Student: The target is ribonuclease P/MRP protein subunit POP5 from Caerostris.

Target sequence: MSIHDRKSVLPIRENELRRTIIENVLELHGEFGMGCILASFAIKMFNPHTRTFIARVHRRACNILSTTLAMITKMGNMRVAIINLHLSGTISSASKYLNEYNRQKLNELIKRHDISADTAKEISDEMEKSYERLNKRLKK

Starting binder: DIFAALRSLAESTGSPLAKLILRVVEKSSPDDEDAQEMAAAMIQIIKLEQFVDNRDDDDDDDDDDGVYVVAVISIDDN

Modelled complex:
Amino acid sequence: MSIHDRKSVLPIRENELRRTIIENVLELHGEFGMGCILASFAIKMFNPHTRTFIARVHRRACNILSTTLAMITKMGNMRVAIINLHLSGTISSASKYLNEYNRQKLNELIKRHDISADTAKEISDEMEKSYERLNKRLKK
Amino acid sequence: DIFAALRSLAESTGSPLAKLILRVVEKSSPDDEDAQEMAAAMIQIIKLEQFVDNRDDDDDDDDDDGVYVVAVISIDDN
Repeated sequence: MSIHDRKSVLPIRENELRRTIIENVLELHGEFGMGCILASFAIKMFNPHTRTFIARVHRRACNILSTTLAMITKMGNMRVAIINLHLSGTISSASKYLNEYNRQKLNELIKRHDISADTAKEISDEMEKSYERLNKRLKK
Repeated sequence: DIFAALRSLAESTGSPLAKLILRVVEKSSPDDEDAQEMAAAMIQIIKLEQFVDNRDDDDDDDDDDGVYVVAVISIDDN
């Protein structure tokens, strides 16, 4: 297993991500796949710092997108792999999942970092307040 | 520079959590990959909170026909 998880900022913009995906849909699934995906596909959130994104497609095109993402091996001159973390029926649920993903990563990294117990407790308290605000909004 | 991005966001939002994380990462070496990842995760938490805070301005994202894929991109140096 080569080193797949470099933690640098992804040096591409959203349009390049979109273009890469569309080109691979055409290559893997042809004009039929393009016809299935084109009207519905959108990048809803892209963060090059965490190298994460949320994409939307029509439910019937989900398999076309999912298989395409699994087959992508390059973006520009970079070798990449795209890992499908989660499927959701709503943007709110997808956003909640991504927030939980980021919070888990942050907690793991804080545990590895040599920080004082007081600072760790302040961070934990503020993370809980942040999570409660998100859950309250999602109930509305 | 991801620390600079976090600093800007912490100042503009006033987020107490962002300020705490910034304090931690600024004590670290600029080369510290864990500190860089902490900053990246914190930035995305802030951006997601801003998205939720704008719910009254939300568009039509919850239509019956849509499915949302959450994905991460791994970069191979070879």

Tutor: Every structure and every change in binding discussed here is predicted, not measured.

Student: True or false: the binder edits R23Q/D64N strengthen binding.

Tutor: False; predicted binding is essentially unchanged. Binder R23 only grazes target E122, and glutamine finds no steady partner. Position 64, in a loop, hydrogen-bonds to target R59 through its backbone, which asparagine does just as aspartate does.

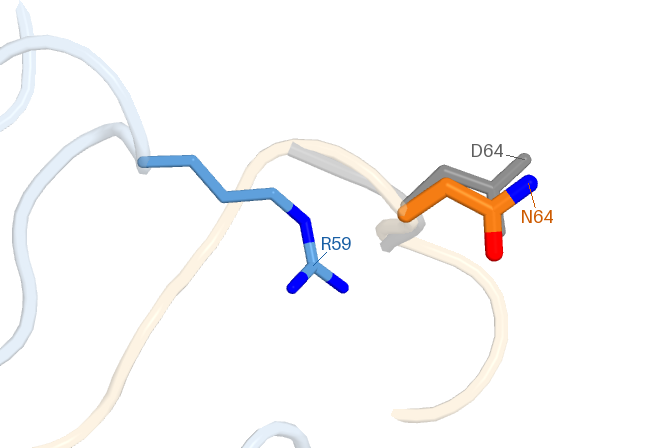
D64N beside target R59, with the old side chain in gray, the new one in orange and the target's residues in blue. The close-ups each come from a single predicted structure, whose polar contacts are dashed; the description keeps to bonds found in a majority of the models.

Student: Might the P16V/L17V/V70R variant bind more poorly?

Tutor: Yes, far poorer binding is expected. In the binder's second helix, V16 keeps proline's contact with target E126, while V17 loses target I123. On the binder's strand, V70 sits against target L85, H86, A94, Y97 and L98. Arginine keeps the backbone hydrogen bonds but brings a charge into that largely hydrophobic patch. That is the likeliest cause, though the edit is not tested alone.

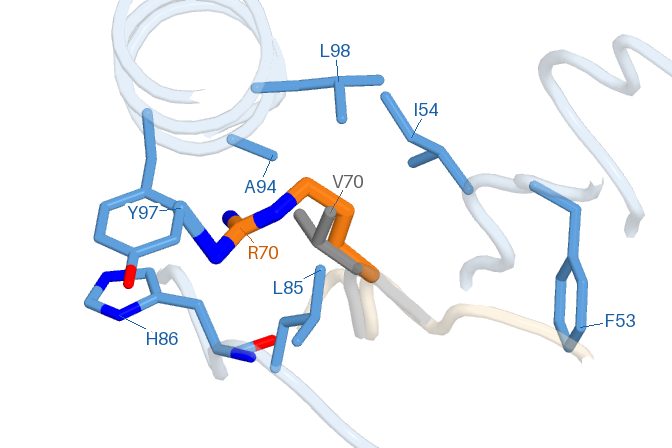
V70R among target F53, I54, L85, H86, A94, Y97 and L98.

Student: If I2R/A5L/R55W were the only difference from the current lead, would binding remain the same?

Tutor: Yes, it is predicted to stay about the same. In the first helix, R2 adds hydrogen bonds to the backbone of target K7 and H49, and L5 reaches H49 too. The loop's W55 newly touches target I91, S92, S95 and L138. These gains may be offset because R2 nears the like charge of target R51, and binder Q44 loses hydrogen bonds to target T50 and N102.

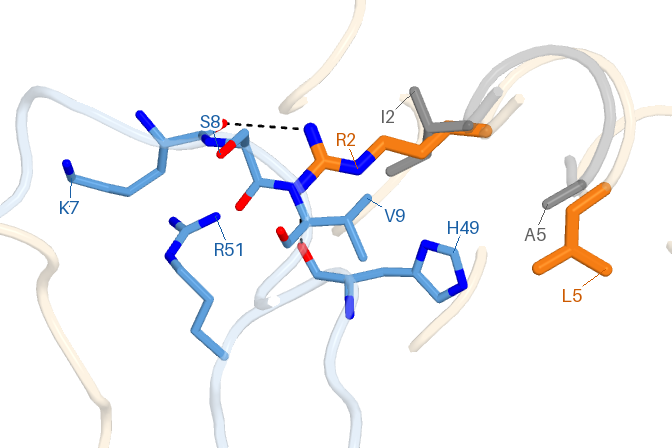
I2R and A5L near target K7, S8, V9, H49 and R51.

Student: Should I prioritize G66S/I75T when choosing which binders to make?

Tutor: No particular reason; computed binding is about level. S66, just before the strand, rests against target R56, which glycine only brushes. T75 trades isoleucine's packing against target L10 and R51 for a hydrogen bond to R51 and contact with target M78, apparently an even exchange.

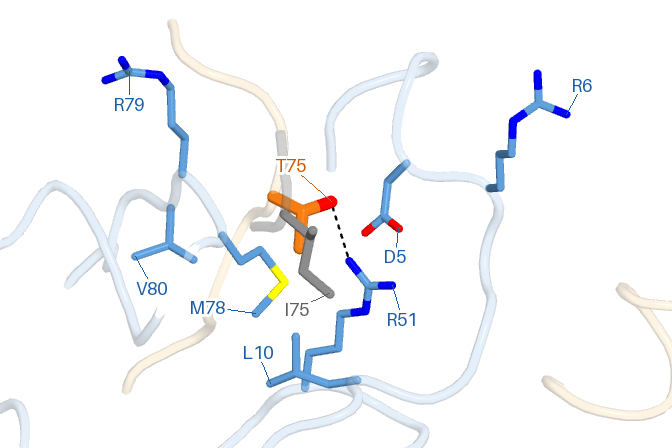
I75T with target L10, R51, M78 and their neighbors.

Student: I21F/E49S/D53R/I73L: good idea or bad idea for binding?

Tutor: Bad idea; predicted binding drops. In the third helix, E49 and D53 form salt bridges with target R133 and R137. Serine removes one bridge, and R53 faces both arginines with a positive charge, a plausible source of the loss. F21 also trades target I123 for M127, and L73 trades target V80 for I82, so the blame remains uncertain.

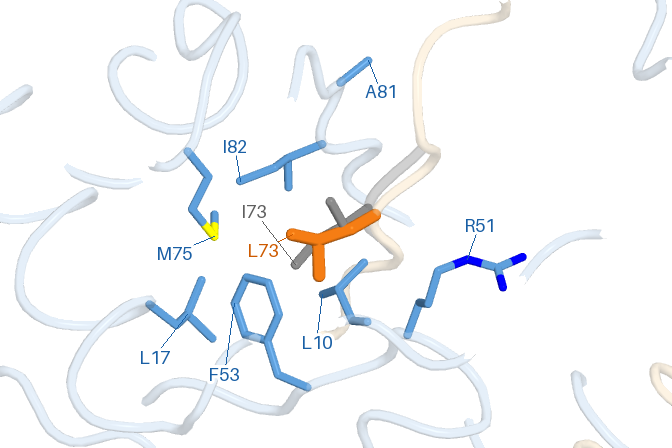
I73L among target L10, R51, F53, M75 and I82.

Student: True or false: L17A/D34E/G66P/S74N strengthens binding.

Tutor: False; the prediction hardly moves. The small A17 gives up target I123 and M127, while the longer E34 leaves target L109 for a salt bridge with R112 and a hydrogen bond to H113. P66 leans on target R56, and N74 keeps the backbone pairing with target A81. Losses and gains may cancel.

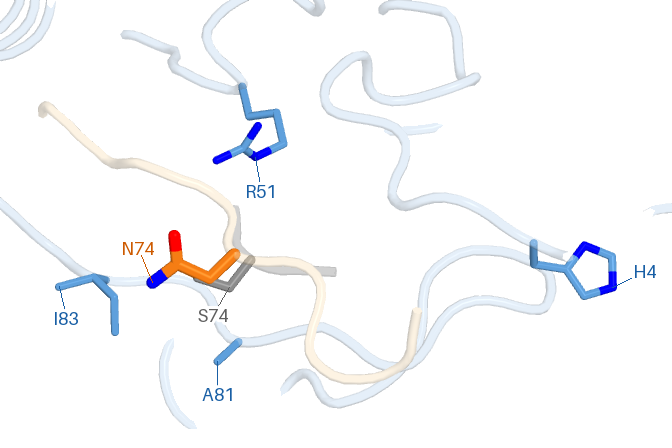
S74N near target H4, R51, A81 and I83.

Student: Might A35E/F51L/V69L be expected to bind more poorly?

Tutor: No; binding should be similar. E35 gains a hydrogen bond to target H113, and L51 keeps phenylalanine's contact with target I91 while adding M45. On the strand, L69 still pairs with the backbone of target A55, but its side chain moves from target L65 and L87 to L69 and N84. Both hydrophobic swaps seem tolerated.

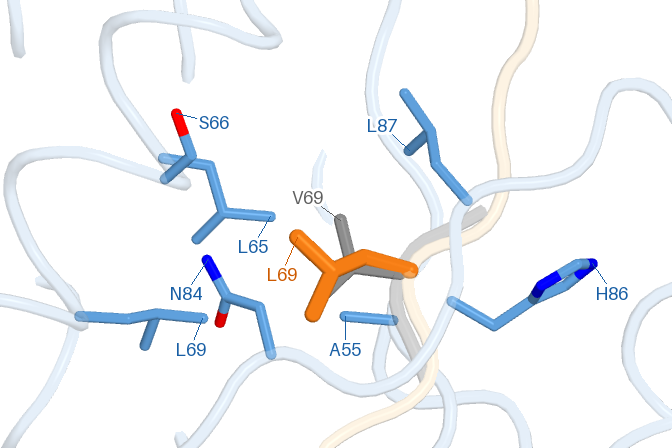
V69L with target A55, L65, L69, N84 and L87.

Student: Would binding remain the same with P16V/D34W/I73T/D76K?

Tutor: Yes, roughly, by the prediction. V16 again touches target E126, and W34 moves from target L109 to H113. T73 loses target F53, but it and K76 keep their backbone bonds to target R51 and R79. Backbone pairing may be why the strand accepts such different side chains here.

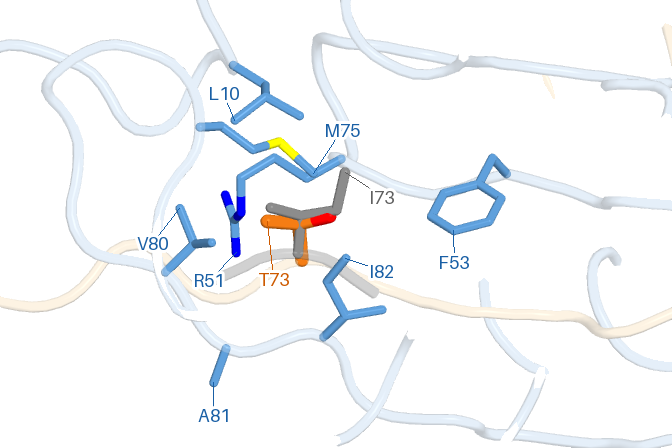
I73T among target L10, R51, F53, M75 and V80.

Student: Should I prioritize K47Q/V72I?

Tutor: Yes; predicted binding rises. K47, in the third helix, has no steady partner, whereas glutamine hydrogen-bonds to target N47. I72 keeps valine's contacts with target T52, I83 and L85, and with its extra carbon also reaches Y101. Either edit could be responsible, and both carry forward in the current lead.

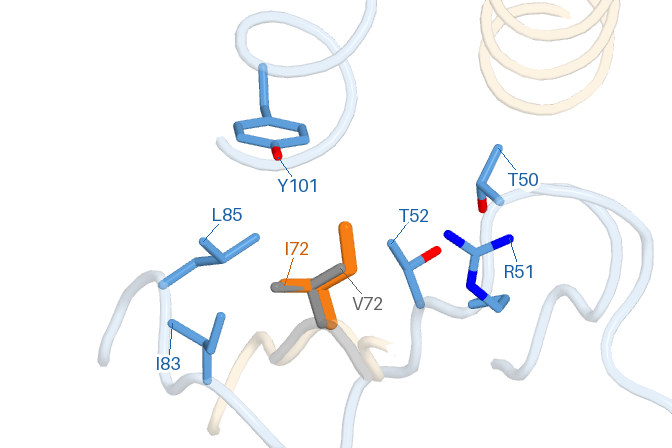
V72I beside target T52, I83, L85 and Y101.

Student: Is E37D/D65N/I72T a good idea or a bad one?

Tutor: Neither, really; modelled binding holds steady. D37 switches its salt bridge from target K105 to R51, and N65 keeps the contacts with target H58 and R59. T72 loses target Y101 but hydrogen-bonds to the backbone of R51, which suggests that a polar group can compensate at this site.

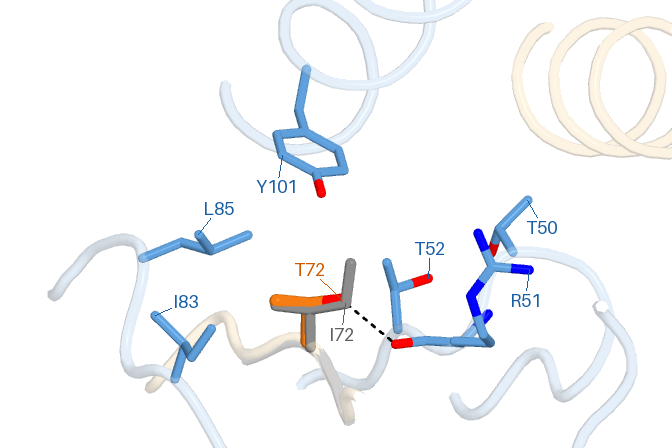
I72T near target R51, T52, I83, L85 and Y101.

Student: True or false: D34I/Y68N/V70W/D77P strengthens binding.

Tutor: True, predicted binding improves, and the pose shifts. I34 loses a salt bridge with target R112 but lies against R112 and H113. P77, previously without a steady partner, meets target R51 and M78. W70 leaves valine's site and takes over much of Y68's, against target I54, R56, T90 and I91, with backbone bonds to S88. N68 moves to target R56 and V57 and hydrogen-bonds to S40.

Student: What does that mean for the rest of the strand?

Tutor: It slides by two residues, so binder I72 now fills the patch by target L85, A94, Y97 and L98, and binder S74 pairs with target I83. A large aromatic and a branched hydrophobe plausibly suit their new sites, but no edit is isolated. All four join the current lead.

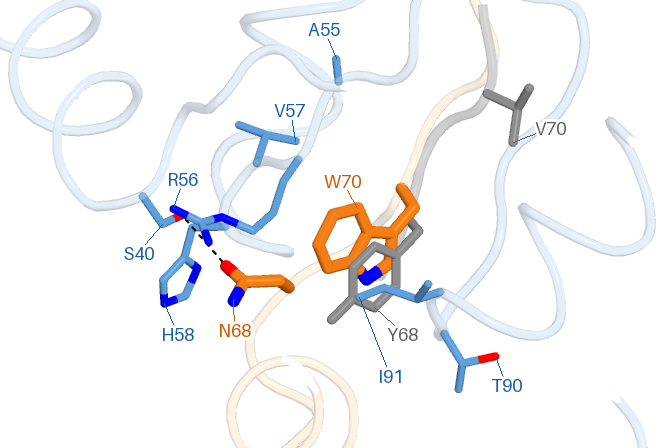
V70W and Y68N near target S40, R56, V57, T90 and I91, with the old binder laid onto the new pose.

Student: Might L20I/F51E bind more poorly?

Tutor: No; similar binding is expected. I20 touches the same target E122, I123 and E126 as leucine. E51 gives up phenylalanine's contacts with target K44 and I91 and only skims M45. The contacts don't clearly explain why that costs so little.

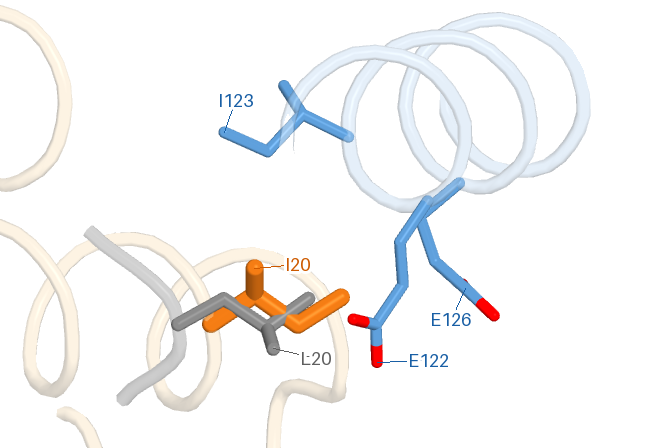
L20I against target E122, I123 and E126.

Student: If only E33N/A35R/A41G changed, would binding remain the same?

Tutor: Yes, it should be much the same. N33 exchanges contact with target R6 for a hydrogen bond to the backbone of target D5. Positions 35 and 41 make only glancing contact before and after. Binder S28 and D32 lose their hydrogen bonds to target H113, so those bonds look dispensable.

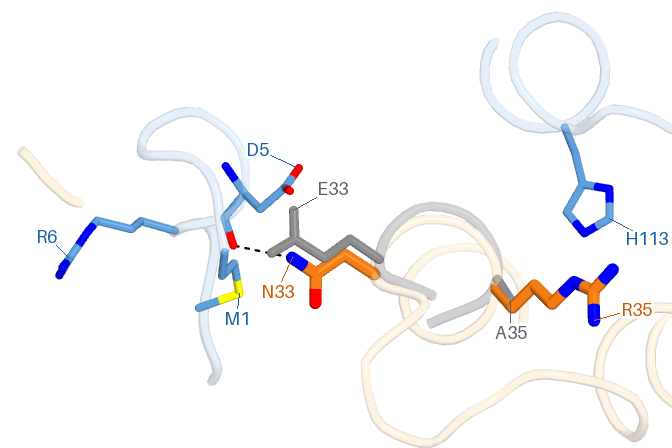
E33N and A35R near target M1, D5, R6 and H113.

Student: Should I prioritize A40Y/L48F/D62S/W70H?

Tutor: No, deprioritize it; predicted binding falls. Y40 adds a hydrogen bond to target H49, and S62 hardly engages the target. F48, in the third helix, gains target K96 but loses leucine's contacts with M45 and L98. H70 keeps tryptophan's neighbors with a smaller, more polar ring. Poorer hydrophobic filling at either site could explain the drop.

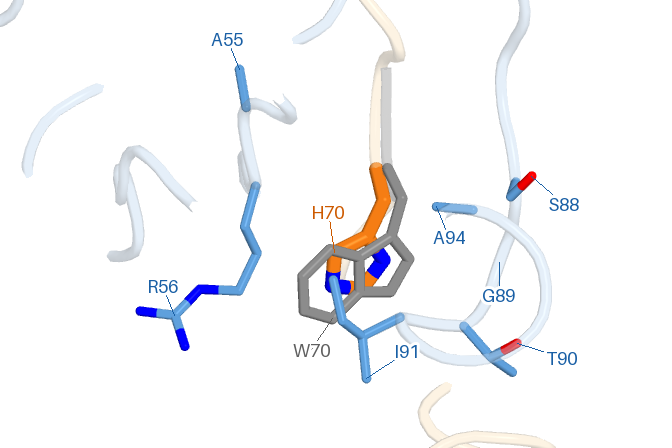
W70H among target R56, S88, T90, I91 and A94.

Student: I75Q/N78Q: good or bad for binding?

Tutor: Bad; computed binding drops, and the pose shifts. Since the slide, I75 nestles among target L10, F53, V80 and I82, with backbone bonds to R51. Glutamine loses all that and pairs with target R79 instead, while Q78 loses asparagine's hold on R79 and V80. A long polar side chain probably suits this hydrophobic cluster poorly, although threonine is tolerated there when position 73 occupies it.

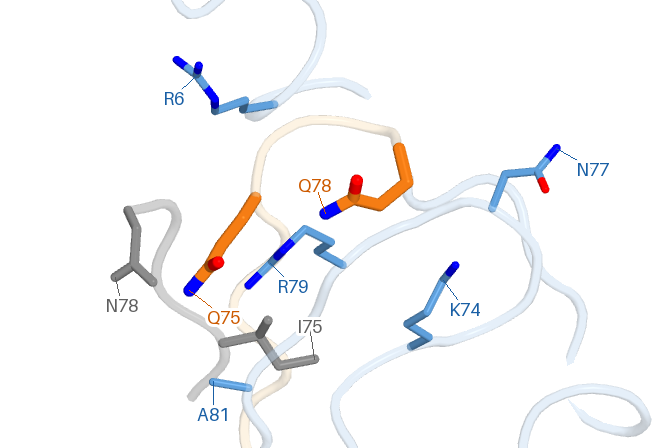
I75Q and N78Q near target K74, N77, R79 and A81, with the old binder laid onto the new pose.

Student: True or false: A41K/I45S/I72M/S74E strengthens binding.

Tutor: False; it is predicted to weaken. K41 comes against target K105, another positive side chain, and S45 nearly loses isoleucine's contact with target N102. M72 keeps its backbone bonds but loses side-chain contact with target L85, Y97 and L98. E74 adds contact with target T52. Loosened packing at 45 and 72 is a reasonable suspect.

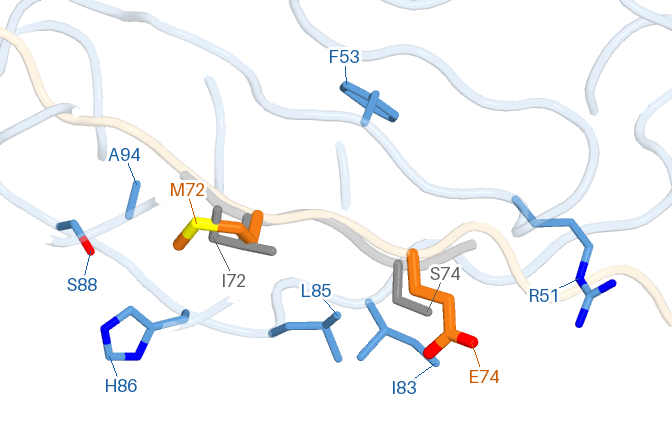
I72M and S74E near target R51, I83, L85, H86 and A94.

Student: Might I21T/D32Y/S74A be expected to bind more poorly?

Tutor: Yes, poorer binding is expected. The smaller, polar T21 loses isoleucine's contacts with target L106 and I123. Y32 trades a hydrogen bond to target H113 for contact with target M1, and A74 keeps serine's contacts with target I83 and L85. Since the H113 bond is lost elsewhere without penalty, I suspect position 21 most.

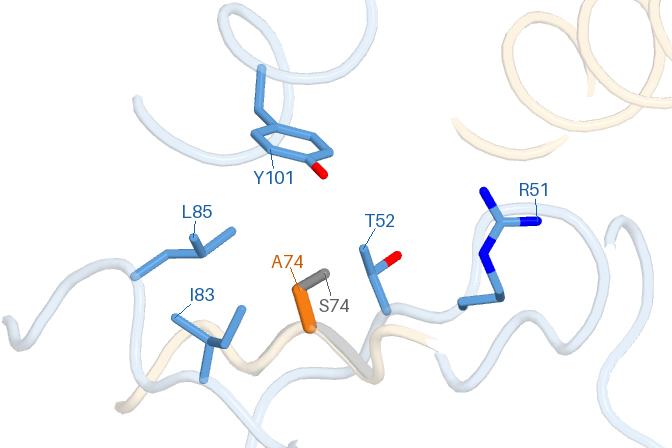
S74A near target R51, T52, I83, L85 and Y101.

Student: If I45M/I73L/S74Q were the only difference from the current lead, would binding remain the same?

Tutor: No, it is predicted to increase. M45 keeps the contact with target N102. L73 retains target F53, L69 and N84 and adds I82. Q74 keeps the backbone pairing with target I83, and its long amide side chain hydrogen-bonds to target T52 and Y101, which the serine, alanine and glutamate variants do not. That is an attractive explanation, but the three edits share the credit and all carry forward.

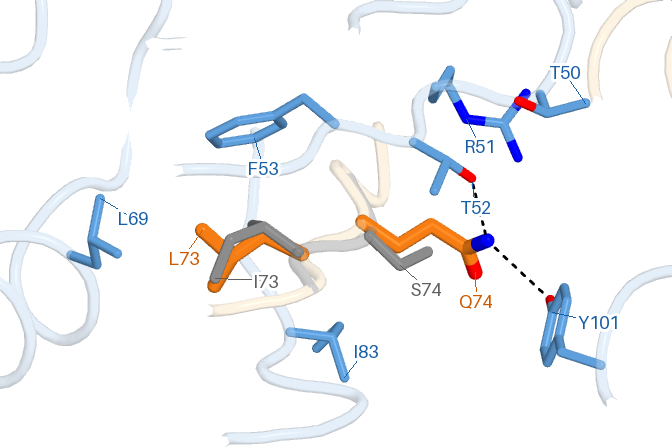
I73L and S74Q among target T52, F53, L69, I83 and Y101.

Student: Which design is best overall?

Tutor: This last variant, carrying D34I/I45M/K47Q/Y68N/V70W/V72I/I73L/S74Q/D77P. It is predicted to bind far better than the start, with a confidently modelled interface.

Final binder: DIFAALRSLAESTGSPLAKLILRVVEKSSPDDEIAQEMAAAMIQMIQLEQFVDNRDDDDDDDDDDGVNVWAILQIDPN

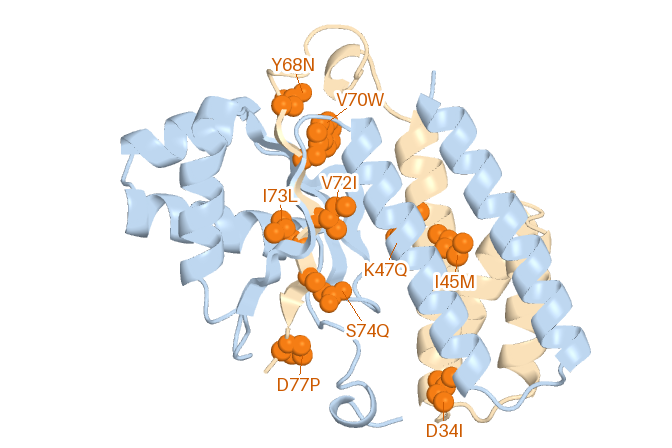
The final complex, with the target in pale blue, the binder in pale orange and the side chains that differ from the start as orange spheres.

Student: So what does this target want from a binder?

Tutor: The predictions favor a strand that pairs with the target's backbone and matches each side chain to its site. That means a large aromatic at binder 70 by target I54 and I91, isoleucine at 72 by target Y97 and L98, leucine at 73 by target F53, glutamine at 74 for target T52 and Y101, and isoleucine at 75 by target L10 and V80.

On the binder's helices, they favor I21 against target L106 and I123, a sizeable nonpolar residue at 45, L48 by target L98 and L134, Q47 for target N47, and an acid at 53 for target R137. Binder positions 16, 35 and 66 look permissive.

The things to avoid, all inferred from combined edits, are a charge in the patch by target Y97 and L98, a positive residue facing target R133 and R137, small polar residues at binder 21 and 45, a smaller ring in tryptophan's site, and a long polar side chain in the cluster by target L10 and V80. Because the strand can slide, judge each edit by the target site it occupies.